Mutations in a minibinder against a Paenibacillus DUF4275 protein

The target is a DUF4275 domain-containing protein from Paenibacillus.

Target sequence: MNSLSVRIEIQELIKKHQISRDKLFEVRKDQWKDILSNVEERFLTKAHYTHGLHWGWNRLKEPNHTVRFVDQPYKYIKDIIEDEHIWFIVEDVYDKMWVYEGTRDTIFEVIPELCHLNDYFLVSKKYQWLICEDHHEIIHLYGAYIIEQMKTYVQKNIDKVFI

Starting binder and first reference: GIAENEARVDALLQELLAVTTDPDDRAEVARLIEIVRNAGTKKQKARSIEQIRKVVEDNPEGVDLADQALALASENFEEDLQEYLRNQ

Predicted structure:
């Protein structure tokens, strides 16, 4: 059996946990290209060596912020995001990006069960901030609001942070 | 090295499977071991082993074996991260 893709994992978890569409769903094909294009244009510098969100954590516009926690990033990221609908963008095999919309709470209930999860992005639906966890479990942030939220969080949790 | 740790992880997970007696748990552990073997990144390996630990969380021998496998996978992950940082 070939390894499962993160897209298939998310589809199976939505089915298994009977997650309603108003909590988490895959964005339609006719919409996700516009979302990915908006994310790239607003958050990433241009690079001719790559396209889209591939290696996007290495191309965030400035000022940006990085942090590394002692444990799995999802345990800390959920505490700085409001409980609202956001874009959840996951890197799959062959550099494919899948776009989901969901609530903070549901996305963070799903993330721990995703064995194939690698790089992923969380983006405000108004494109005001972006958070990325890369495959080295480094958290990358862009947007004045979300950077301030993380800096405040770190101050209260300094024993949980590397560097 | 990394190859040695990967071989030890596989041996520990096979031993973990051997001590997992509940049939549903055994099936899930076997599925997750295959994911560990085929993982494309060290992050994916570690996450899959964490899921194995969760499946066997009420079996102390299974938890001990999963924790040993996680420690080795974490060594490989940290080595990969340090190599990445050296190349920045």
């Amino acid at each position: 059996m070939n390894s499962l893709s993160v897209r298939i994992e998310i589809q199976e978890l939505i089915k298994k946990h009977q997650i309603s569409r108003d909590k988490l769903f895959e964005v339609r094909k006719d919409q996700w290209k516009d979302i990915l294009s908006n994310v790239e244009e607003r958050f990433l510098t241009k690079a001719h060596y790559t396209h889209g969100l591939h290696w996007g954590w290495n191309r965030l516009k400035e000022p940006n912020h990085t942090v590394r926690f002692v444990d799995q990033p999802y345990k800390y990221i959920k505490d700085i995001i409001e409980d609202e609908h956001i874009w959840f963008i996951v890197e799959d095999v062959y550099d494919k990006m899948w776009v989901y919309e969901g609530t903070r709470d549901t996305i963070f209930e799903v993330i721990p069960e995703l064995c194939h999860l690698n790089d992923y992005f969380l983006v405000s639906k108004k494109y005001q901030w972006l958070i990325c966890e890369d495959h080295h479990e480094i958290i990358h942030l862009y947007g004045a609001y979300i950077i301030e939220q993380m800096k405040t969080y770190v101050q209260k949790n300094i024993d949980k942070v590397f560097i | 090295g990394i190859a040695e740790n990967e071989a030890r992880v596989d041996a520990l997970l096979q031993e973990l499977l051997a001590v997992t007696t509940d049939p549903d748990d055994r099936a899930e552990v076997a599925r997750l071991i295959e994911i560990v073997r085929n993982a494309g990144t060290k992050k994916q390996k570690a996450r899959s082993i964490e899921q194995i630990r969760k499946v066997v969380e009420d079996n102390p021998e299974g938890v001990d074996l999963a924790d040993q496998a996680l420690a080795l996978a974490s060594e490989n992950f940290e080595e990969d991260l340090q190599e990445y940082l050296r190349n920045q």

All structures and effects described here are computed predictions, and none has been measured in an experiment.

The first mutant, Phe77 to Ala with Glu78 to Gly, is predicted to bind more weakly. In the reference, these helix 4 residues lie against target His136 and Glu137 and form a salt bridge with target Arg68, respectively. The mutant has no reliable pose, and losing either the ring or the charge could be responsible.

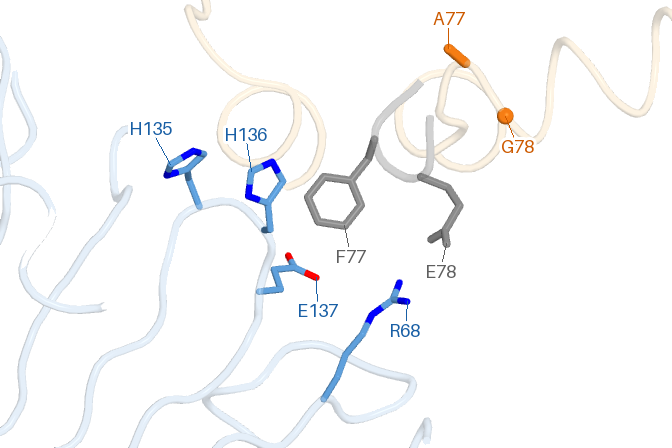
Phe77 to Ala and Glu78 to Gly overlaid on the reference pose, with old side chains gray, new ones orange and target Arg68, His136 and Glu137 blue. Each close-up shows one of several predicted models, with close polar atoms joined by dashes; a bond that most other predictions lack is treated as absent in the text.

Asn38 to Thr with Lys43 to Arg leaves predicted binding about the same. On helix 3, Arg43 keeps the lysine's salt bridge to target Glu133 and hydrogen bond to the Asn118 backbone, but loses the bond to the Asp134 backbone. Thr38, on helix 2, only grazes target Leu4.

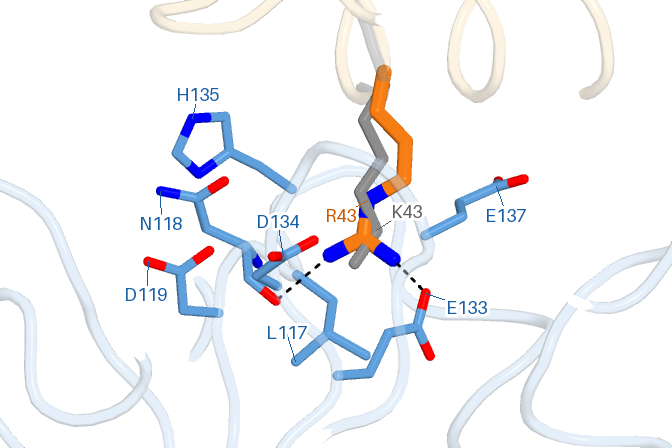
Lys43 to Arg beside target Asn118, Glu133 and Asp134.

Gln44 to Asp with Tyr84 to Gln is a predicted loss. Gln44 on helix 3 normally hydrogen-bonds to the backbone of target His116, while Tyr84 on helix 4 rests against target Trp57 and His136. The mutant cannot be placed confidently, perhaps for lack of the amide donor or the aromatic surface.

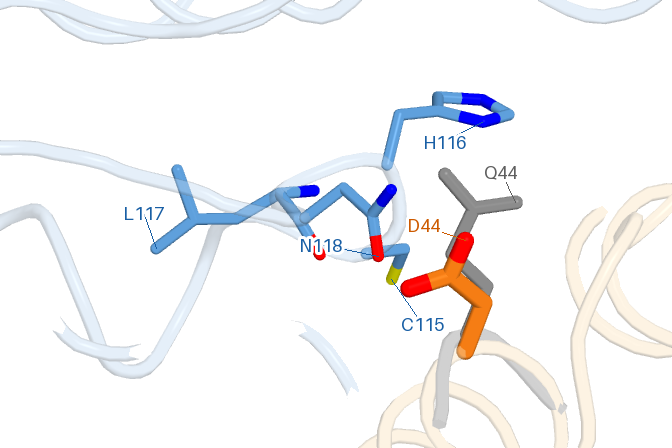
Gln44 to Asp overlaid on the reference pose near target His116.

Leu32 to Val with Leu81 to Asn is predicted to be damaging. Leu32 on helix 2 hardly reaches target Cys115, whereas Leu81 on helix 4 sits against target Arg68 and His136. That makes position 81 the likelier cause, though the mutant's pose is uncertain.

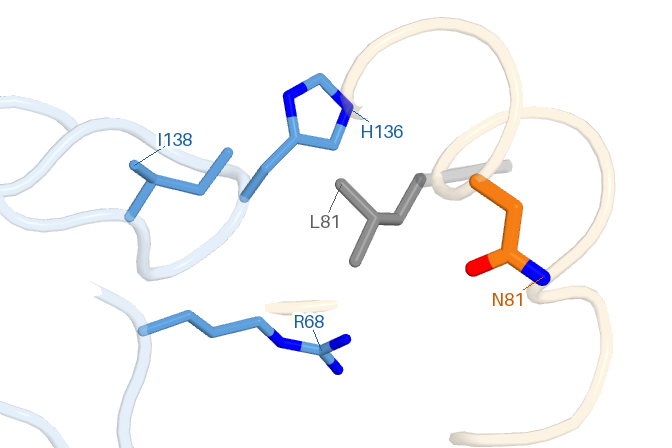
Leu81 to Asn overlaid on the reference pose near target Arg68, His136 and Ile138.

With Glu6 to Asp and Leu81 to Ala, the binder is predicted to bind more weakly. No clear pose emerges. Glu6 on helix 1 has no lasting target contact, so suspicion again falls on the loss of leucine's packing.

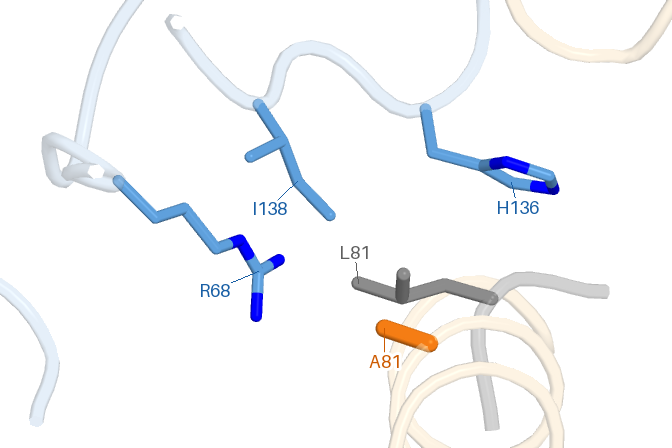
Leu81 to Ala overlaid on the reference pose near target Arg68, His136 and Ile138.

Glu50 to Arg with Phe77 to His gives a large predicted gain and becomes the reference. His77 keeps the phenylalanine's packing partners. On helix 3, Arg50 still lies against target Gln72, without the glutamate's hydrogen bond. Binder Arg47 and Gln51 gain packing on target Leu117 and Glu113, respectively, while binder Arg47 and Asp80 lose hydrogen bonds to target Gln72 and His136. The contacts do not readily explain the gain, although a positive charge at 50 may suit the nearby target Asp71.

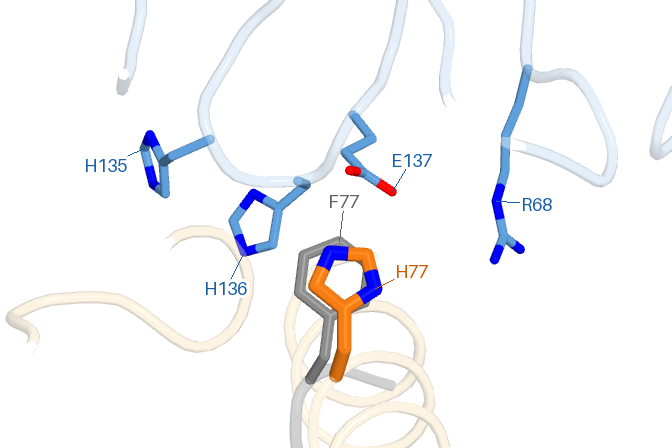
Phe77 to His beside target His136 and Glu137.

Gln44 to Asn with Ser48 to Phe is predicted to be very damaging. Ser48 on helix 3 fits against target Cys115, where a ring may be too bulky, and the shorter Asn44 may not reach the target His116 backbone. Without a dependable pose, both explanations are tentative.

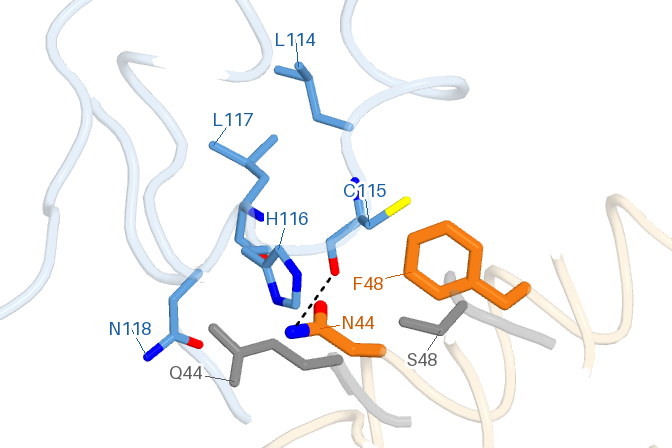
Gln44 to Asn and Ser48 to Phe near target Cys115 and His116.

Lys43 to Phe with Gln51 to Arg is predicted to be tolerated, and the reference stays. Phe43 gives up the lysine's polar bonds but lies against target Leu117, Asn118, Glu133, His135 and Glu137, suggesting that packing can compensate. Arg51 on helix 3 loses the glutamine's hydrogen bond to the target Pro112 backbone and approaches the like charge of target Lys16.

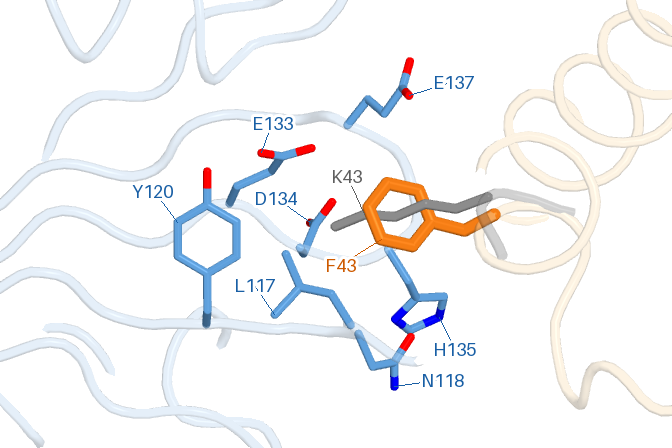
Lys43 to Phe among target Leu117, Asn118, Glu133, His135 and Glu137.

Gln51 to Glu with Lys54 to Arg produces a large predicted loss. No convincing pose is found. Lys54 on helix 3 only brushes target Glu113, so position 51 is the stronger suspect: glutamate cannot donate the bond to target Pro112 and may repel Glu113.

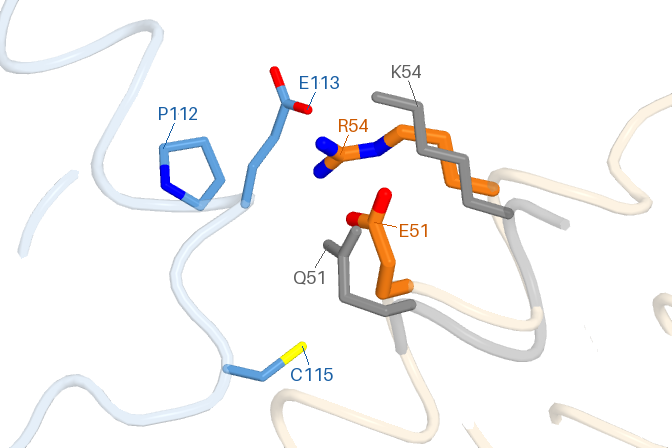
Gln51 to Glu and Lys54 to Arg near target Pro112, Glu113 and Cys115.

Ile35 to Tyr with Leu81 to Asp is predicted to be neutral and is not kept. On helix 2, Tyr35 extends the isoleucine's contact with target His116 to Ser3 and Cys115. Asp81 trades packing for a salt bridge with target Arg68, which binder Glu78 loses. These changes may cancel out.

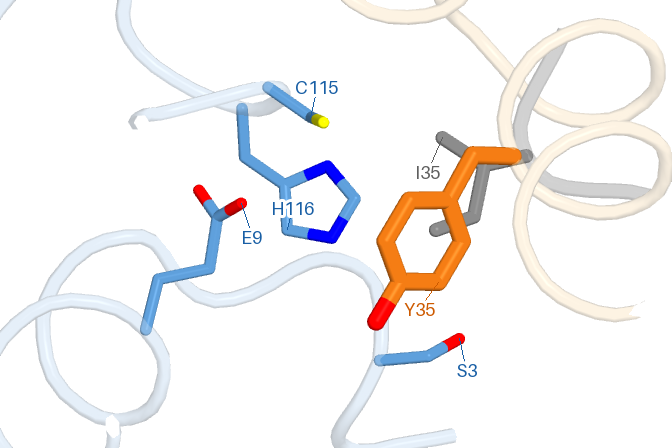
Ile35 to Tyr beside target Ser3, Cys115 and His116.

The mutant with Val19 to Ala and Ala46 to Lys is predicted to bind more tightly and becomes the reference. Where alanine had no stable contact, Lys46 reaches from helix 3 to form a salt bridge with target Glu137. This plausibly contributes, since position 19 on helix 1 stays out of the interface. Binder His77 also gains a hydrogen bond to the target His135 backbone.

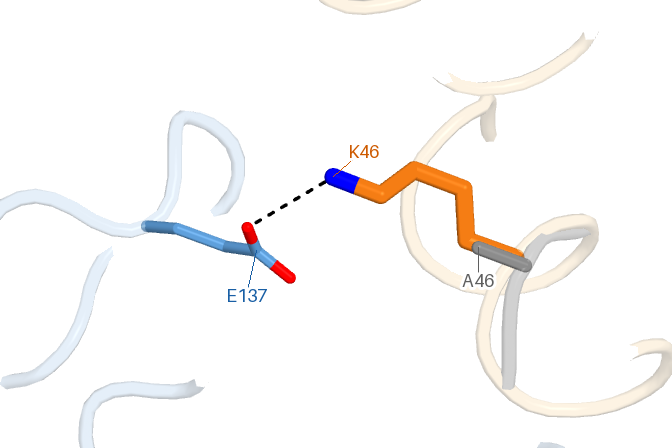
Ala46 to Lys beside target Glu137.

Arg31 to Leu with Ser48 to Trp is predicted to bind far more weakly. Arg31 on helix 2 scarcely meets target Asn2. The pose is unresolved, but as with Phe48, a large ring may crowd target Cys115.

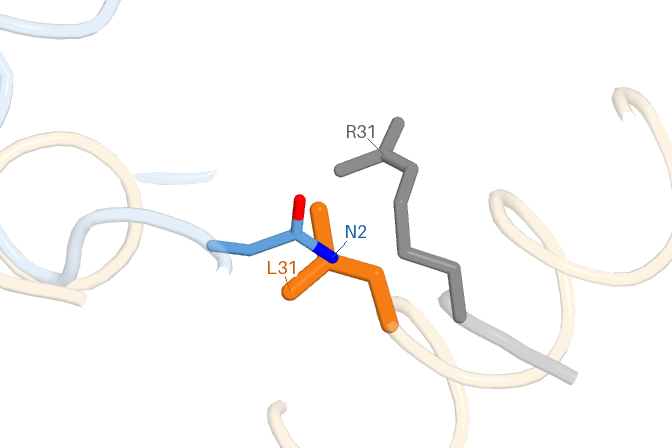
Arg31 to Leu overlaid on the reference pose near target Asn2.

Gly1 to Ser with Lys42 to Asn is predicted to be advantageous and becomes the reference. Neither position, at the N terminus or on helix 3, contacts the target consistently before or after, so the cause is unclear. Elsewhere, binder Ile35 gains contact with target Cys115, and binder His77 shifts its hydrogen bond from the backbone of target His135 to that of His136.

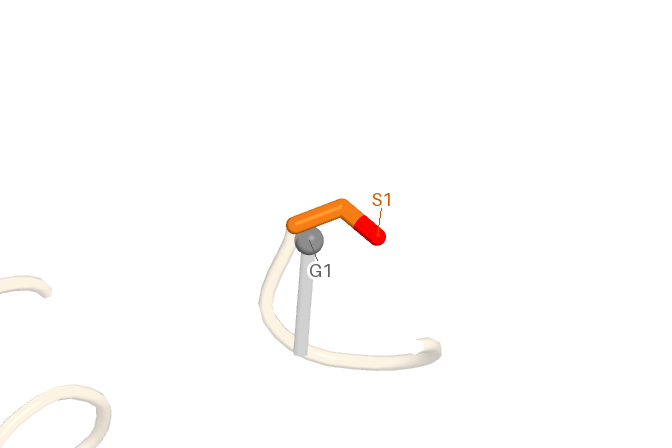
Gly1 to Ser, with no target residue near enough to draw.

Gln51 to Arg with Leu81 to Tyr makes little predicted difference, so the reference stands. Arg51 loses the bond to target Pro112 but lies against Glu113 and Cys115. The larger Tyr81 preserves the leucine's contacts and adds target Ile138, suggesting that this site has room for a ring.

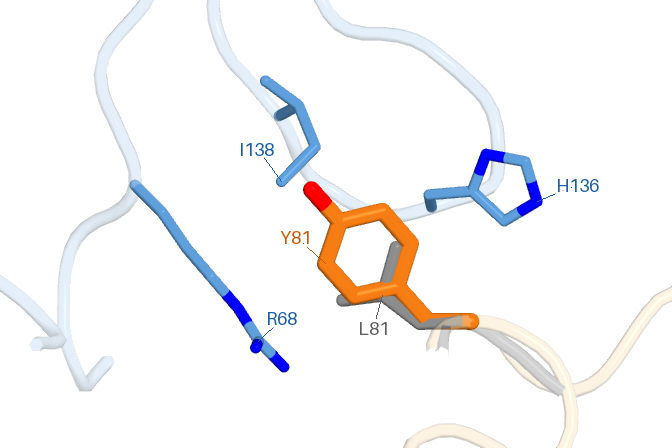
Leu81 to Tyr beside target Arg68, His136 and Ile138.

Lys43 to Arg with Arg50 to Glu is a large predicted loss. Arg43 keeps the bridge to target Glu133 but bonds to the Leu117 backbone in place of Asn118 and Asp134. Binder Arg47 changes partners, and binder Thr41 loses its hydrogen bond to target Asn118. Glu50 sits close to target Asp71, and since Arg43 was tolerated earlier, repulsion between these acids is a plausible contributor.

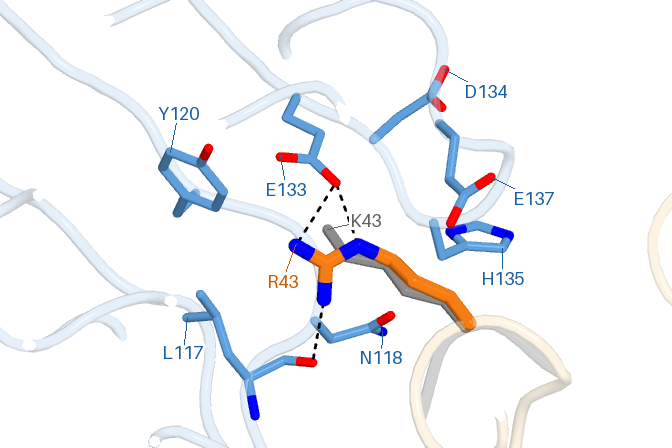
Lys43 to Arg beside target Leu117, Asn118 and Glu133.

Combining Lys46 to Arg with Arg50 to Gln is predicted to weaken binding. Arg46 retains the salt bridge to target Glu137, while Gln50 nearly loses touch with target Gln72. Arginine's length or charge at 50 may be what is missing.

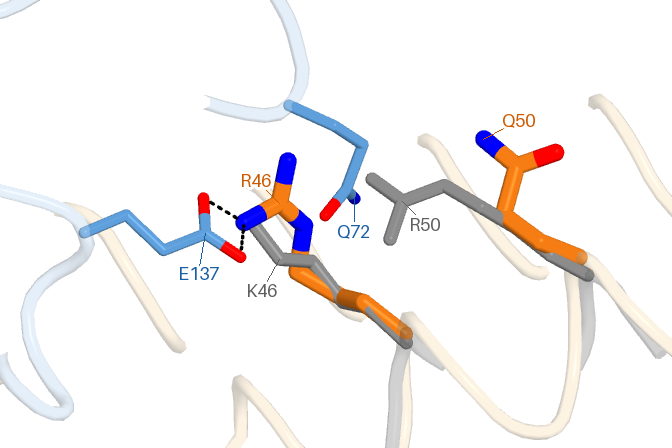
Lys46 to Arg and Arg50 to Gln near target Glu137 and Gln72.

Lys43 to Met with Leu81 to Met is predicted to be damaging. Both methionines keep the old packing partners, but Met43 cannot make the lysine's salt bridge or backbone bonds. Binder Arg47 takes over target Glu133 and abandons the Ile111 and Leu114 backbones, while binder Thr41 loses its bond to target Asn118. Because uncharged Phe43 was tolerated, this rearrangement may matter more than charge alone.

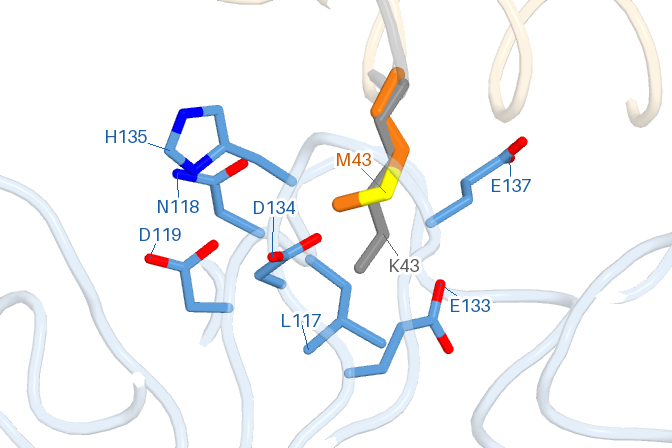
Lys43 to Met beside target Asn118, Glu133 and Asp134.

With Lys43 to Arg and Arg50 to Ser, the binder is predicted to bind far more weakly. Ser50 hydrogen-bonds to target Gln72, but binder Thr41, Arg43 and Arg47 change contacts just as they did with Arg50 to Glu. Serine is neutral, so repulsion cannot explain both losses. Removing Arg50, disturbing its neighbors, or both could.

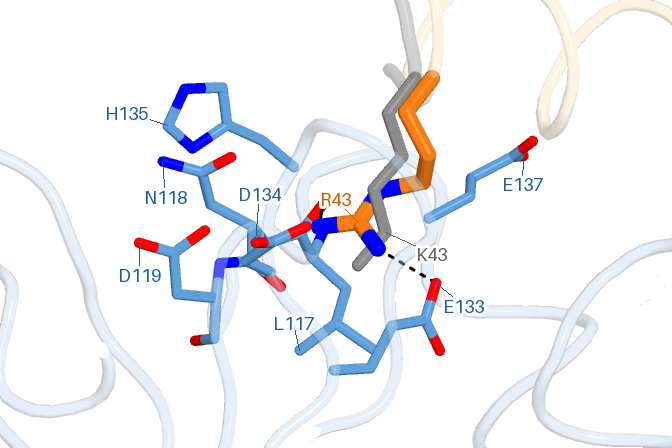
Lys43 to Arg among target Leu117, Asn118, Glu133 and His135.

The best design, a large predicted gain over the start with a confidently modelled interface, carries Gly1 to Ser, Val19 to Ala, Lys42 to Asn, Ala46 to Lys, Glu50 to Arg and Phe77 to His.

Final sequence: SIAENEARVDALLQELLAATTDPDDRAEVARLIEIVRNAGTNKQKKRSIRQIRKVVEDNPEGVDLADQALALASENHEEDLQEYLRNQ

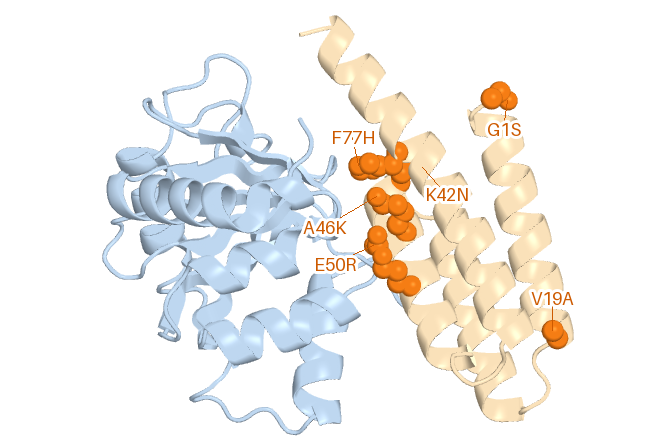
The final complex, with the target pale blue, the binder pale orange and side chains that differ from the start as orange spheres.

The predictions favor a positively charged, hydrogen-bonding face on binder helix 3, although paired mutations leave individual effects uncertain. Lys43 and Lys46 pair with target Glu133 and Glu137, and Arg50 lies along target Gln72. Binder Gln44, Arg47 and Gln51 donate hydrogen bonds to the target backbone, while a small Ser48 fits against target Cys115. Nearby, hydrophobic Ile35 covers target Cys115 and His116, and Thr41 bonds to target Asn118. On helix 4, the favored arrangement packs His77, Leu81 and Tyr84 around target His136, with acidic Glu78 facing target Arg68.

Positions 43 and 81 accept some substitutions without a predicted gain. The predictions disfavor mutants that put a bulky ring at 48, shorten Gln44, make 51 acidic, replace Arg50, reduce Leu81 to Ala or Asn, put methionine at both 43 and 81, or remove the ring at 77 or 84.